The target is a DUF2262 domain-containing protein from Brachyspira.

Target sequence: MKDKDIMDIEVYQIKSNKWQIIKEEKNIILKLLAYKLSSWADDTYLKVIINKETKLKNIIIEWNCADLVFETHKTFFKFDNELPDNLDCKASEDKKSSIIIDADYVYYNLLDYNLLIARSSLEKSKTTRIFDISKFREVVKNIN

Starting minibinder: MSEQEARIHITAIALMLAEERGISDEAYNRVSKEITKRGLQVLKETGDDSKVKQIIREILEAAQ

Co-folded model of the target and the binder:
């Protein structure tokens, strides 16, 4: 078996820049599917949850992998070609999601950039995803 | 292909090659702007993914 057989994945050009808007009683949820680096990639979502009354933001990456995040961990965030940052996160209850501690930092960067690379170390692996965030500003403008 | 679609394409290739070659985040981040600029230029000039992969690989390896 060649060394590349394990790492030889197809790059899928599934373009996903369409935010799903889910309006609930207290919250608006904006949900974006990650661009897949392989056909086997789980459906990873970037979620922005906005409380309708307080305007407080919560930002979650739902990795949805079989492997789990640690209870506390860092998630690598790189917007366009800017310097990356490793952001403090807590695990969701099922440990399949990263809950971003500094949600405001991420929220305002989502408004200003076009591409996000996010990566987290899981218990047994690493997971990296690309998000086409270029429509976020437009979506936020139109939900009000 | 829009410029944003091309940037996603270039980025997907670069991340795949960086993982394959064990490129550190520090090295990747040092060259990510060059990768985007030169990758877009080669893609525009040639339309050839193999040439895009070649230039990105060279940039990543030189960054190590």
């Amino acid at each position: 078996m060649k060394d590349k057989d394990i790492m030889d994945i197809e790059v899928y050009q599934i373009k996903s820049n369409k935010w799903q808007i889910i309006k609930e009683e207290k919250n608006i949820i904006l949900k974006l599917l990650a661009y897949k680096l392989s056909s086997w990639a789980d459906d990873t979502y970037l979620k922005v949850i906005i409380n309708k009354e307080t305007k407080l933001k919560n930002i979650i990456i739902e990795w949805n992998c079989a492997d789990l995040v640690f209870e506390t961990h860092k998630t690598f965030f790189k917007f366009d070609n800017e310097l990356p940052d490793n952001l403090d996160c807590k695990a969701s209850e099922d440990k399949k999601s990263s809950i971003i501690i500094d949600a405001d930092y991420v929220y305002y960067n989502l408004l200003d950039y076009n591409l996000l690379i996010a990566r987290s170390s899981l218990e047994k692996s690493k997971t990296t995803r690309i998000f086409d965030i270029s429509k976020f500003r437009e979506v936020v403008k139109n939900i009000n | 292909m829009s410029e944003q679609e091309a940037r996603i394409h270039i980025t997907a290739i670069a991340l795949m090659l960086a993982e394959e070659r064990g490129i550190s985040d520090e090295a990747y981040n040092r060259v990510s702007k060059e990768i985007t600029k030169r990758g877009l230029q080669v893609l525009k000039e040639t339309g050839d993914d193999s040439k895009v992969k070649q230039i990105i690989r060279e940039i990543l390896e030189a960054a190590q």

All structures and effects on binding described here are computed, so they are plausible estimates rather than measurements.

## Mutant 1: Q4H and I8L

Together, the helix 1 edits Q4H and I8L are computed to be strongly unfavorable. Binder Q4 hydrogen bonds to target D132 and the backbone of N114; histidine keeps the first bond but trades the second for one to S134. Leucine at position 8 still meets target Y35 and L115 but exchanges D132 for I130. The binder shifts, and its T11 leaves target L115.

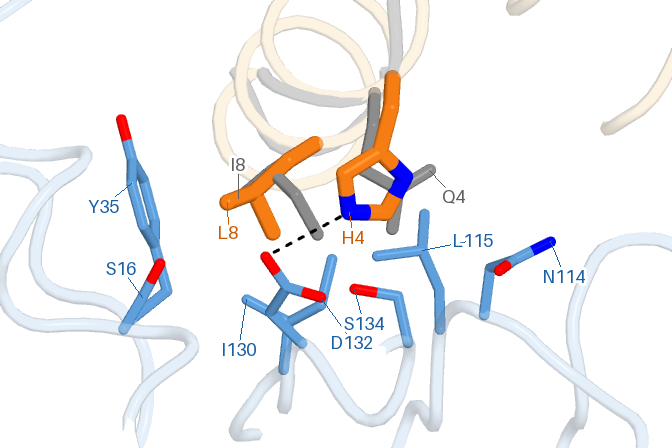
Q4H and I8L, with old side chains in gray, new ones in orange, and target residues including Y35, N114 and D132 in blue. Here and below, any dashes link polar atoms that lie close in one sampled model; a bond that most other predictions lack is treated as absent in the text.

## Mutant 2: E20L and S32A

Pairing E20L in helix 1 with S32A in helix 2 is computed to be very unfavorable. Alanine lacks the hydroxyl that bonds to target K78, while position 20 gives up only a glancing contact with target K4. This pair alone cannot show which edit matters more.

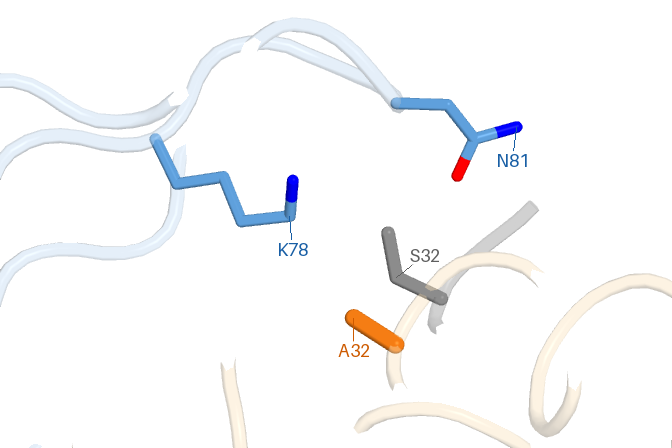
S32A beside target K78 and N81.

## Mutant 3: Q4L and S32E

The mutant carrying Q4L and S32E is computed to be highly unfavorable. It cannot be placed reliably on the target, so its contacts are unknown. Leucine cannot form the hydrogen bonds of binder Q4, and glutamate may be too long to replace serine beside target K78.

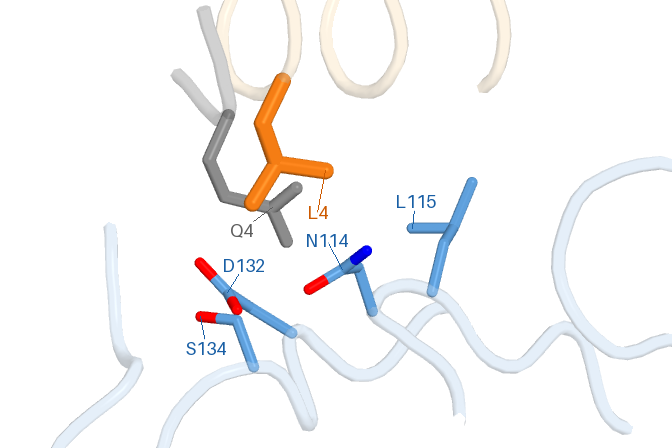
Q4L with target N114, L115, D132 and S134.

## Mutant 4: A18Q and N29S

A18Q in helix 1 and N29S in helix 2 are jointly computed to be favorable. Binder A18 has no stable partner, whereas the longer, polar glutamine hydrogen bonds to target R119. Serine at position 29 stays against target P84 but gives up the asparagine's contacts with K78. The new bond plausibly outweighs that loss, and both edits enter the baseline.

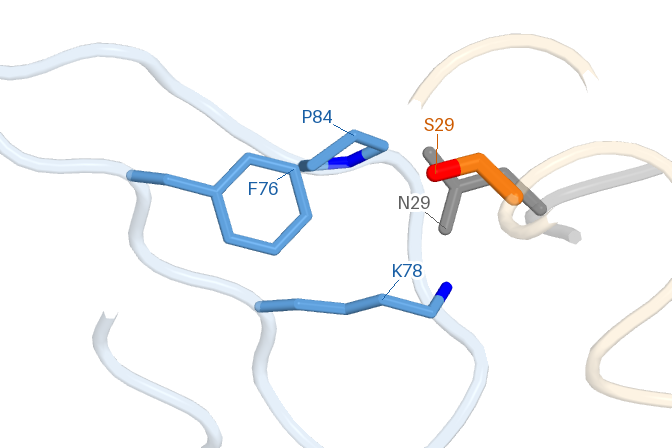
N29S near target F76, K78 and P84.

## Mutant 5: E5L and Q18L

Against the new baseline, E5L with Q18L in helix 1 is computed to be strongly unfavorable. Position 5 loses its salt bridge to target K15 and rests on Q13 instead, and position 18 loses its hydrogen bond to target R119. Leucine seems a poor partner for either positively charged residue.

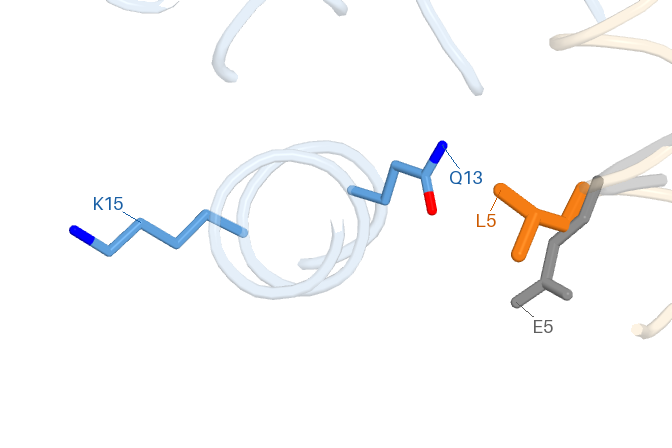
E5L beside target Q13 and K15.

## Mutant 6: M16V and K53Y

Combining M16V in helix 1 with K53Y in helix 3 is computed to be very unfavorable. Both original side chains lie against target I9, and the lysine also bonds to its backbone. In a shifted pose, valine meets target L37 and tyrosine meets target V11, so losing the hold on I9 may be the cost.

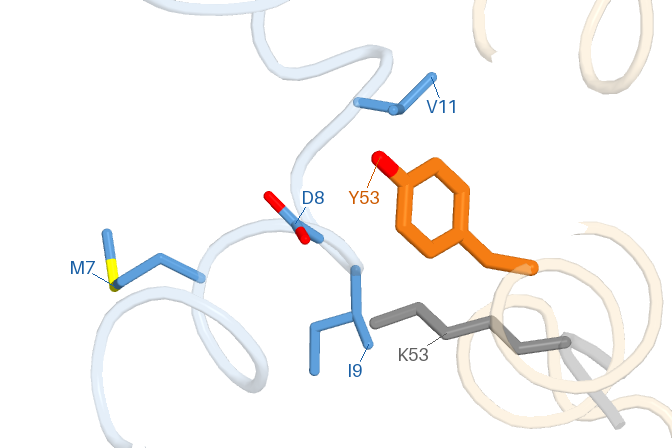
K53Y near target M7, D8, I9 and V11.

## Mutant 7: L15F and R57L

L15F in helix 1, with R57L in helix 3, is computed to be unfavorable by a wide margin. Binder L15 sits against target I117, T128 and I130; the bulkier ring exchanges I130 for R119, perhaps a poorer hydrophobic fit. Position 57 loses only a faint contact with target I6. Binder E19 gains a hydrogen bond to target T128, but binder T36 loses one to target N81.

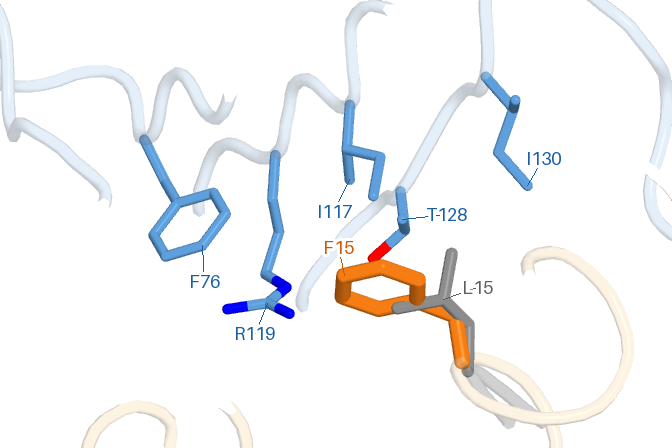
L15F among target I117, R119, T128 and I130.

## Mutant 8: Q4D and Q18P

The pair Q4D and Q18P is computed to be highly unfavorable, and no dependable pose emerges. Both edits replace glutamines that hydrogen bond to the target. Aspartate may also repel target D132, and proline probably disturbs helix 1.

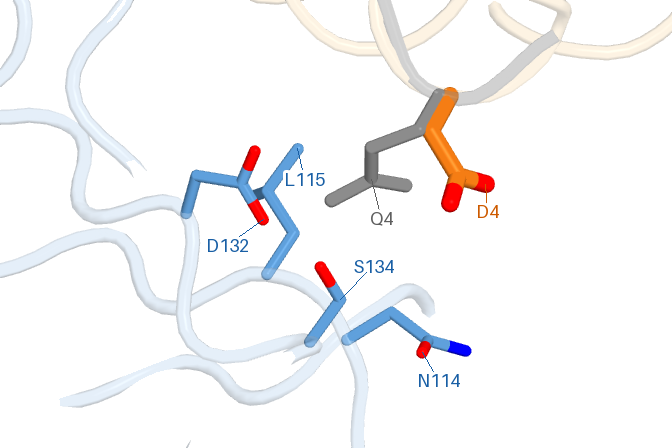
Q4D overlaid on the baseline pose, near target N114, D132 and S134.

## Mutant 9: K53I

On its own, K53I is computed to be unfavorable. Isoleucine cannot reproduce the lysine's hydrogen bond to the backbone of target I9, and it finds no lasting partner as the binder shifts. In this setting, helix 3 appears to lose an anchor without compensation.

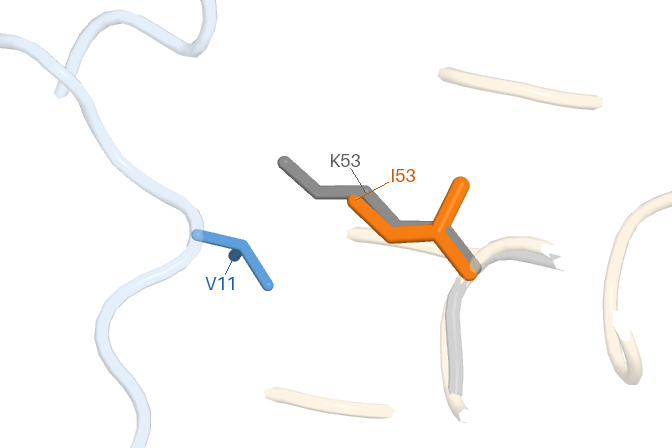
K53I with target V11.

## Mutant 10: Q18L

The single edit Q18L is computed to be unfavorable. The hydrogen bond to target R119 gives way to a marginal contact, which supports a contribution from the glutamine's amide. The penalty is smaller than in mutant 5, suggesting that E5L carries its own cost there.

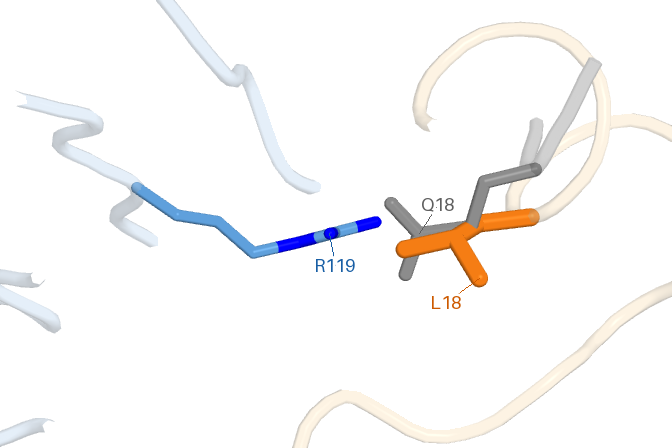
Q18L beside target R119.

## Mutant 11: L15Y and R21D

In helix 1, L15Y plus R21D is computed to be unfavorable. Like phenylalanine, tyrosine keeps target I117 and T128 but loses I130. Aspartate drops the arginine's light contacts with target D3 and K4. The pose shifts, adding contacts with target Y35 and L37 while losing packing against K15, F76 and K78, so the cost may be spread widely.

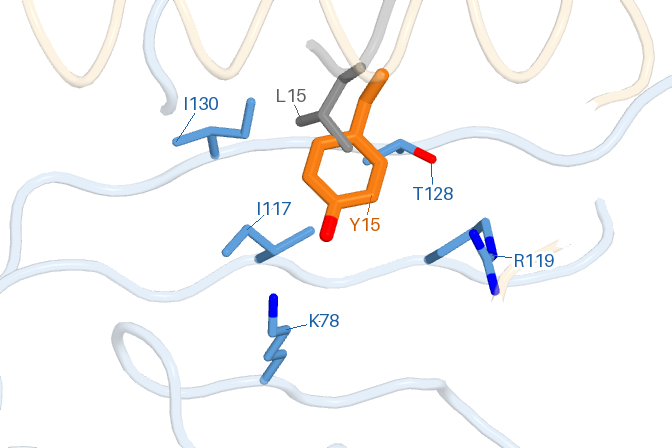
L15Y among target I117, T128 and I130.

## Mutant 12: Q4N and Q18N

Shortening two glutamines through Q4N and Q18N is computed to be strongly unfavorable. Position 4 loses both hydrogen bonds and only grazes target D132, while position 18 no longer holds target R119. The bond from binder T36 to target N81 also disappears. Since asparagine retains the amide, reach seems to matter as well as polarity.

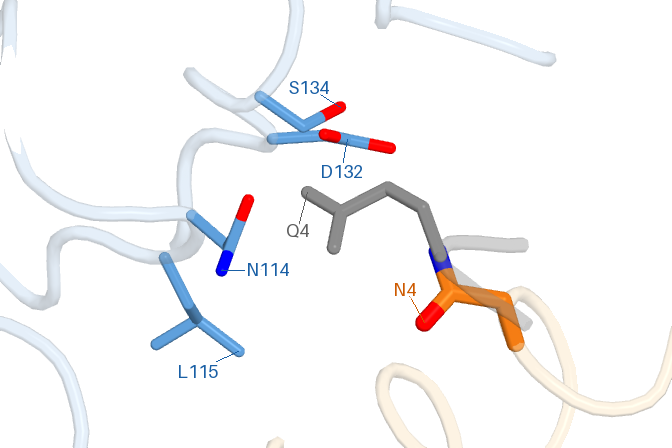
Q4N near target N114, D132 and S134.

## Mutant 13: E20L

E20L alone is computed to be very unfavorable. The glutamate has no persistent target contact in the baseline, and leucine merely brushes target L37, yet the binder adopts a different pose. These contacts do not explain the penalty. The result does caution against blaming S32A for mutant 2.

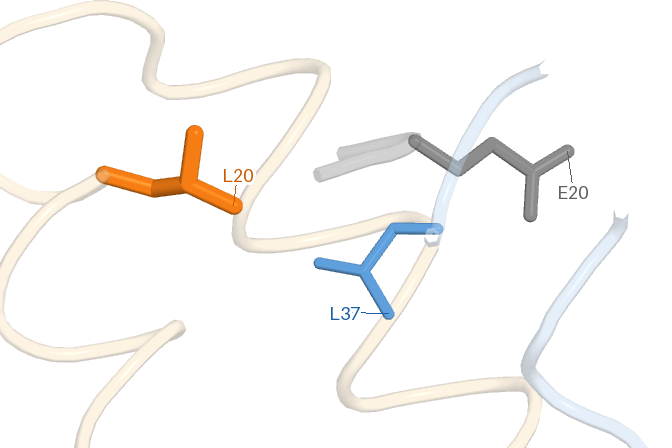
E20L beside target L37.

## Mutant 14: L15A and D25N

L15A, together with D25N in helix 2, is computed to be highly unfavorable. Alanine keeps target T128 but loses I117 and I130, and neutral asparagine turns the salt bridge with target R119 into a hydrogen bond. Binder S32 and T36 also lose their bonds to target N81. Reduced packing, lost charge or both could be responsible.

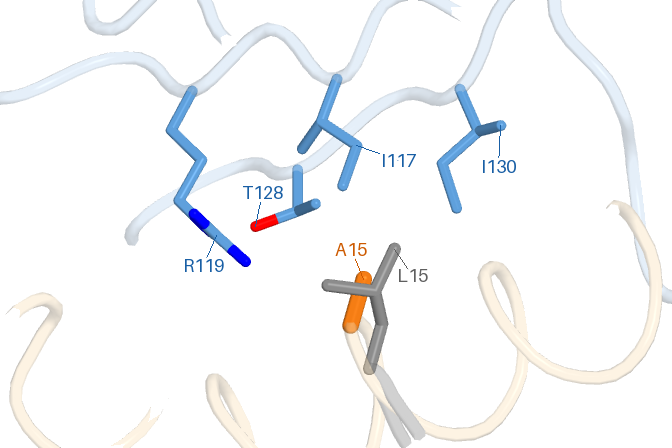
L15A among target I117, R119, T128 and I130.

## Mutant 15: A12I

The helix 1 edit A12I is computed to be favorable. Alanine only skims target V11, Y35, L37 and I130, whereas isoleucine settles against V11, Q13, L37 and I130. The larger side chain probably fills a mostly hydrophobic gap. The gain comes despite binder E20 approaching the like-charged target D5, and A12I joins the baseline.

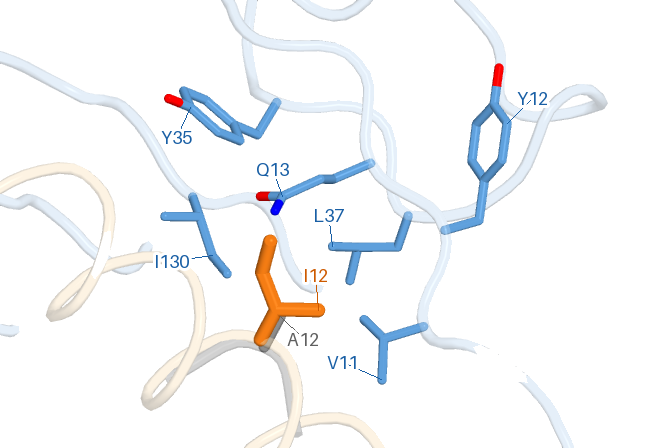
A12I among target V11, Q13, Y35, L37 and I130.

## Mutant 16: M16K and K53I

M16K combined with K53I is computed to be favorable, and both edits are kept. Where methionine touches target I6, lysine lies along I6, I9 and L37 and hydrogen bonds to the L37 backbone. Position 53 gives up backbone bonds to target I6 and I9 and sits against D3 and I6.

Binder R57 gains a salt bridge to target D3, and binder E20 is no longer close to target D5. Binder I12 trades target V11 and L37 for E10. Because K53I alone is computed to be unfavorable in mutant 9, its effect may depend on M16K, A12I or both.

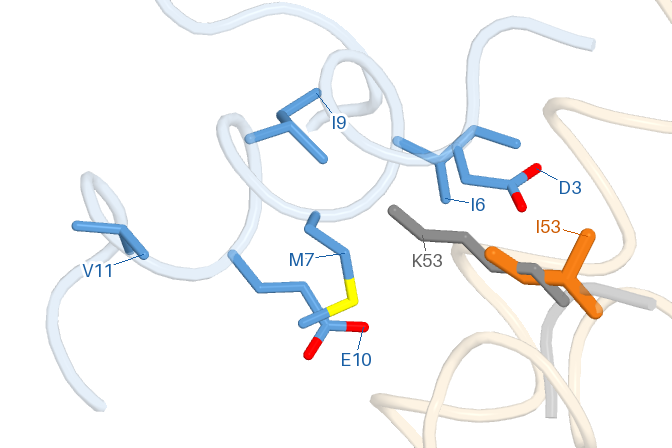
K53I near target D3, I6, M7 and I9.

## What the target wants

The best design is mutant 16, which carries A12I, M16K, A18Q, N29S and K53I. It is computed to be strongly favorable relative to the start, with a confidently predicted interface.

Final sequence: MSEQEARIHITIIALKLQEERGISDEAYSRVSKEITKRGLQVLKETGDDSKVIQIIREILEAAQ

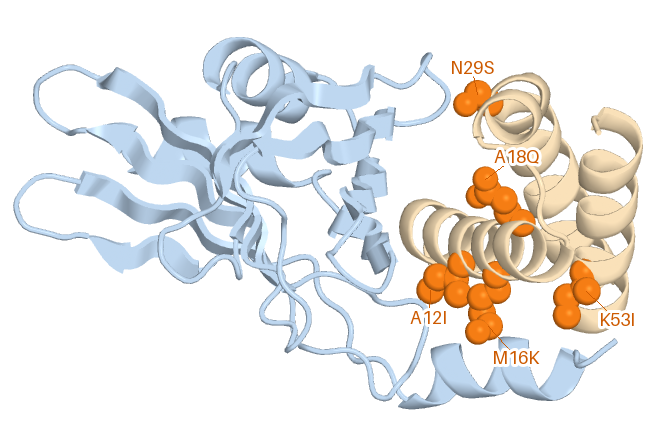
The final complex, with the target in pale blue, the binder in pale orange, and side chains that differ from the start as orange spheres.

The predictions favor a hydrophobic strip on helix 1, where binder I8, T11, I12 and L15 cover target Y35, L37, L115, I117 and I130. Isoleucine is preferred to alanine at position 12. Leucine appears to suit position 15, although its smaller and aromatic replacements all come with second edits.

Around that strip, they favor polar side chains with enough reach: binder Q4 for target N114 and D132, binder E5 for target K15, binder K16 for the target L37 backbone, and binder Q18 for target R119. On helix 2, acidic D25 also pairs with target R119, while the small polar S32 and T36 bond to target N81, with S32 reaching K78 too. Helix 3 adds hydrophobic I53 and basic R57 near target I6 and D3, an arrangement favored here only alongside binder I12 and K16.

The predictions argue against shortening the two interface glutamines, replacing polar partners with leucine, or putting proline in helix 1. They also disfavor leucine at position 20, a reminder that a residue with few contacts is not necessarily free to change.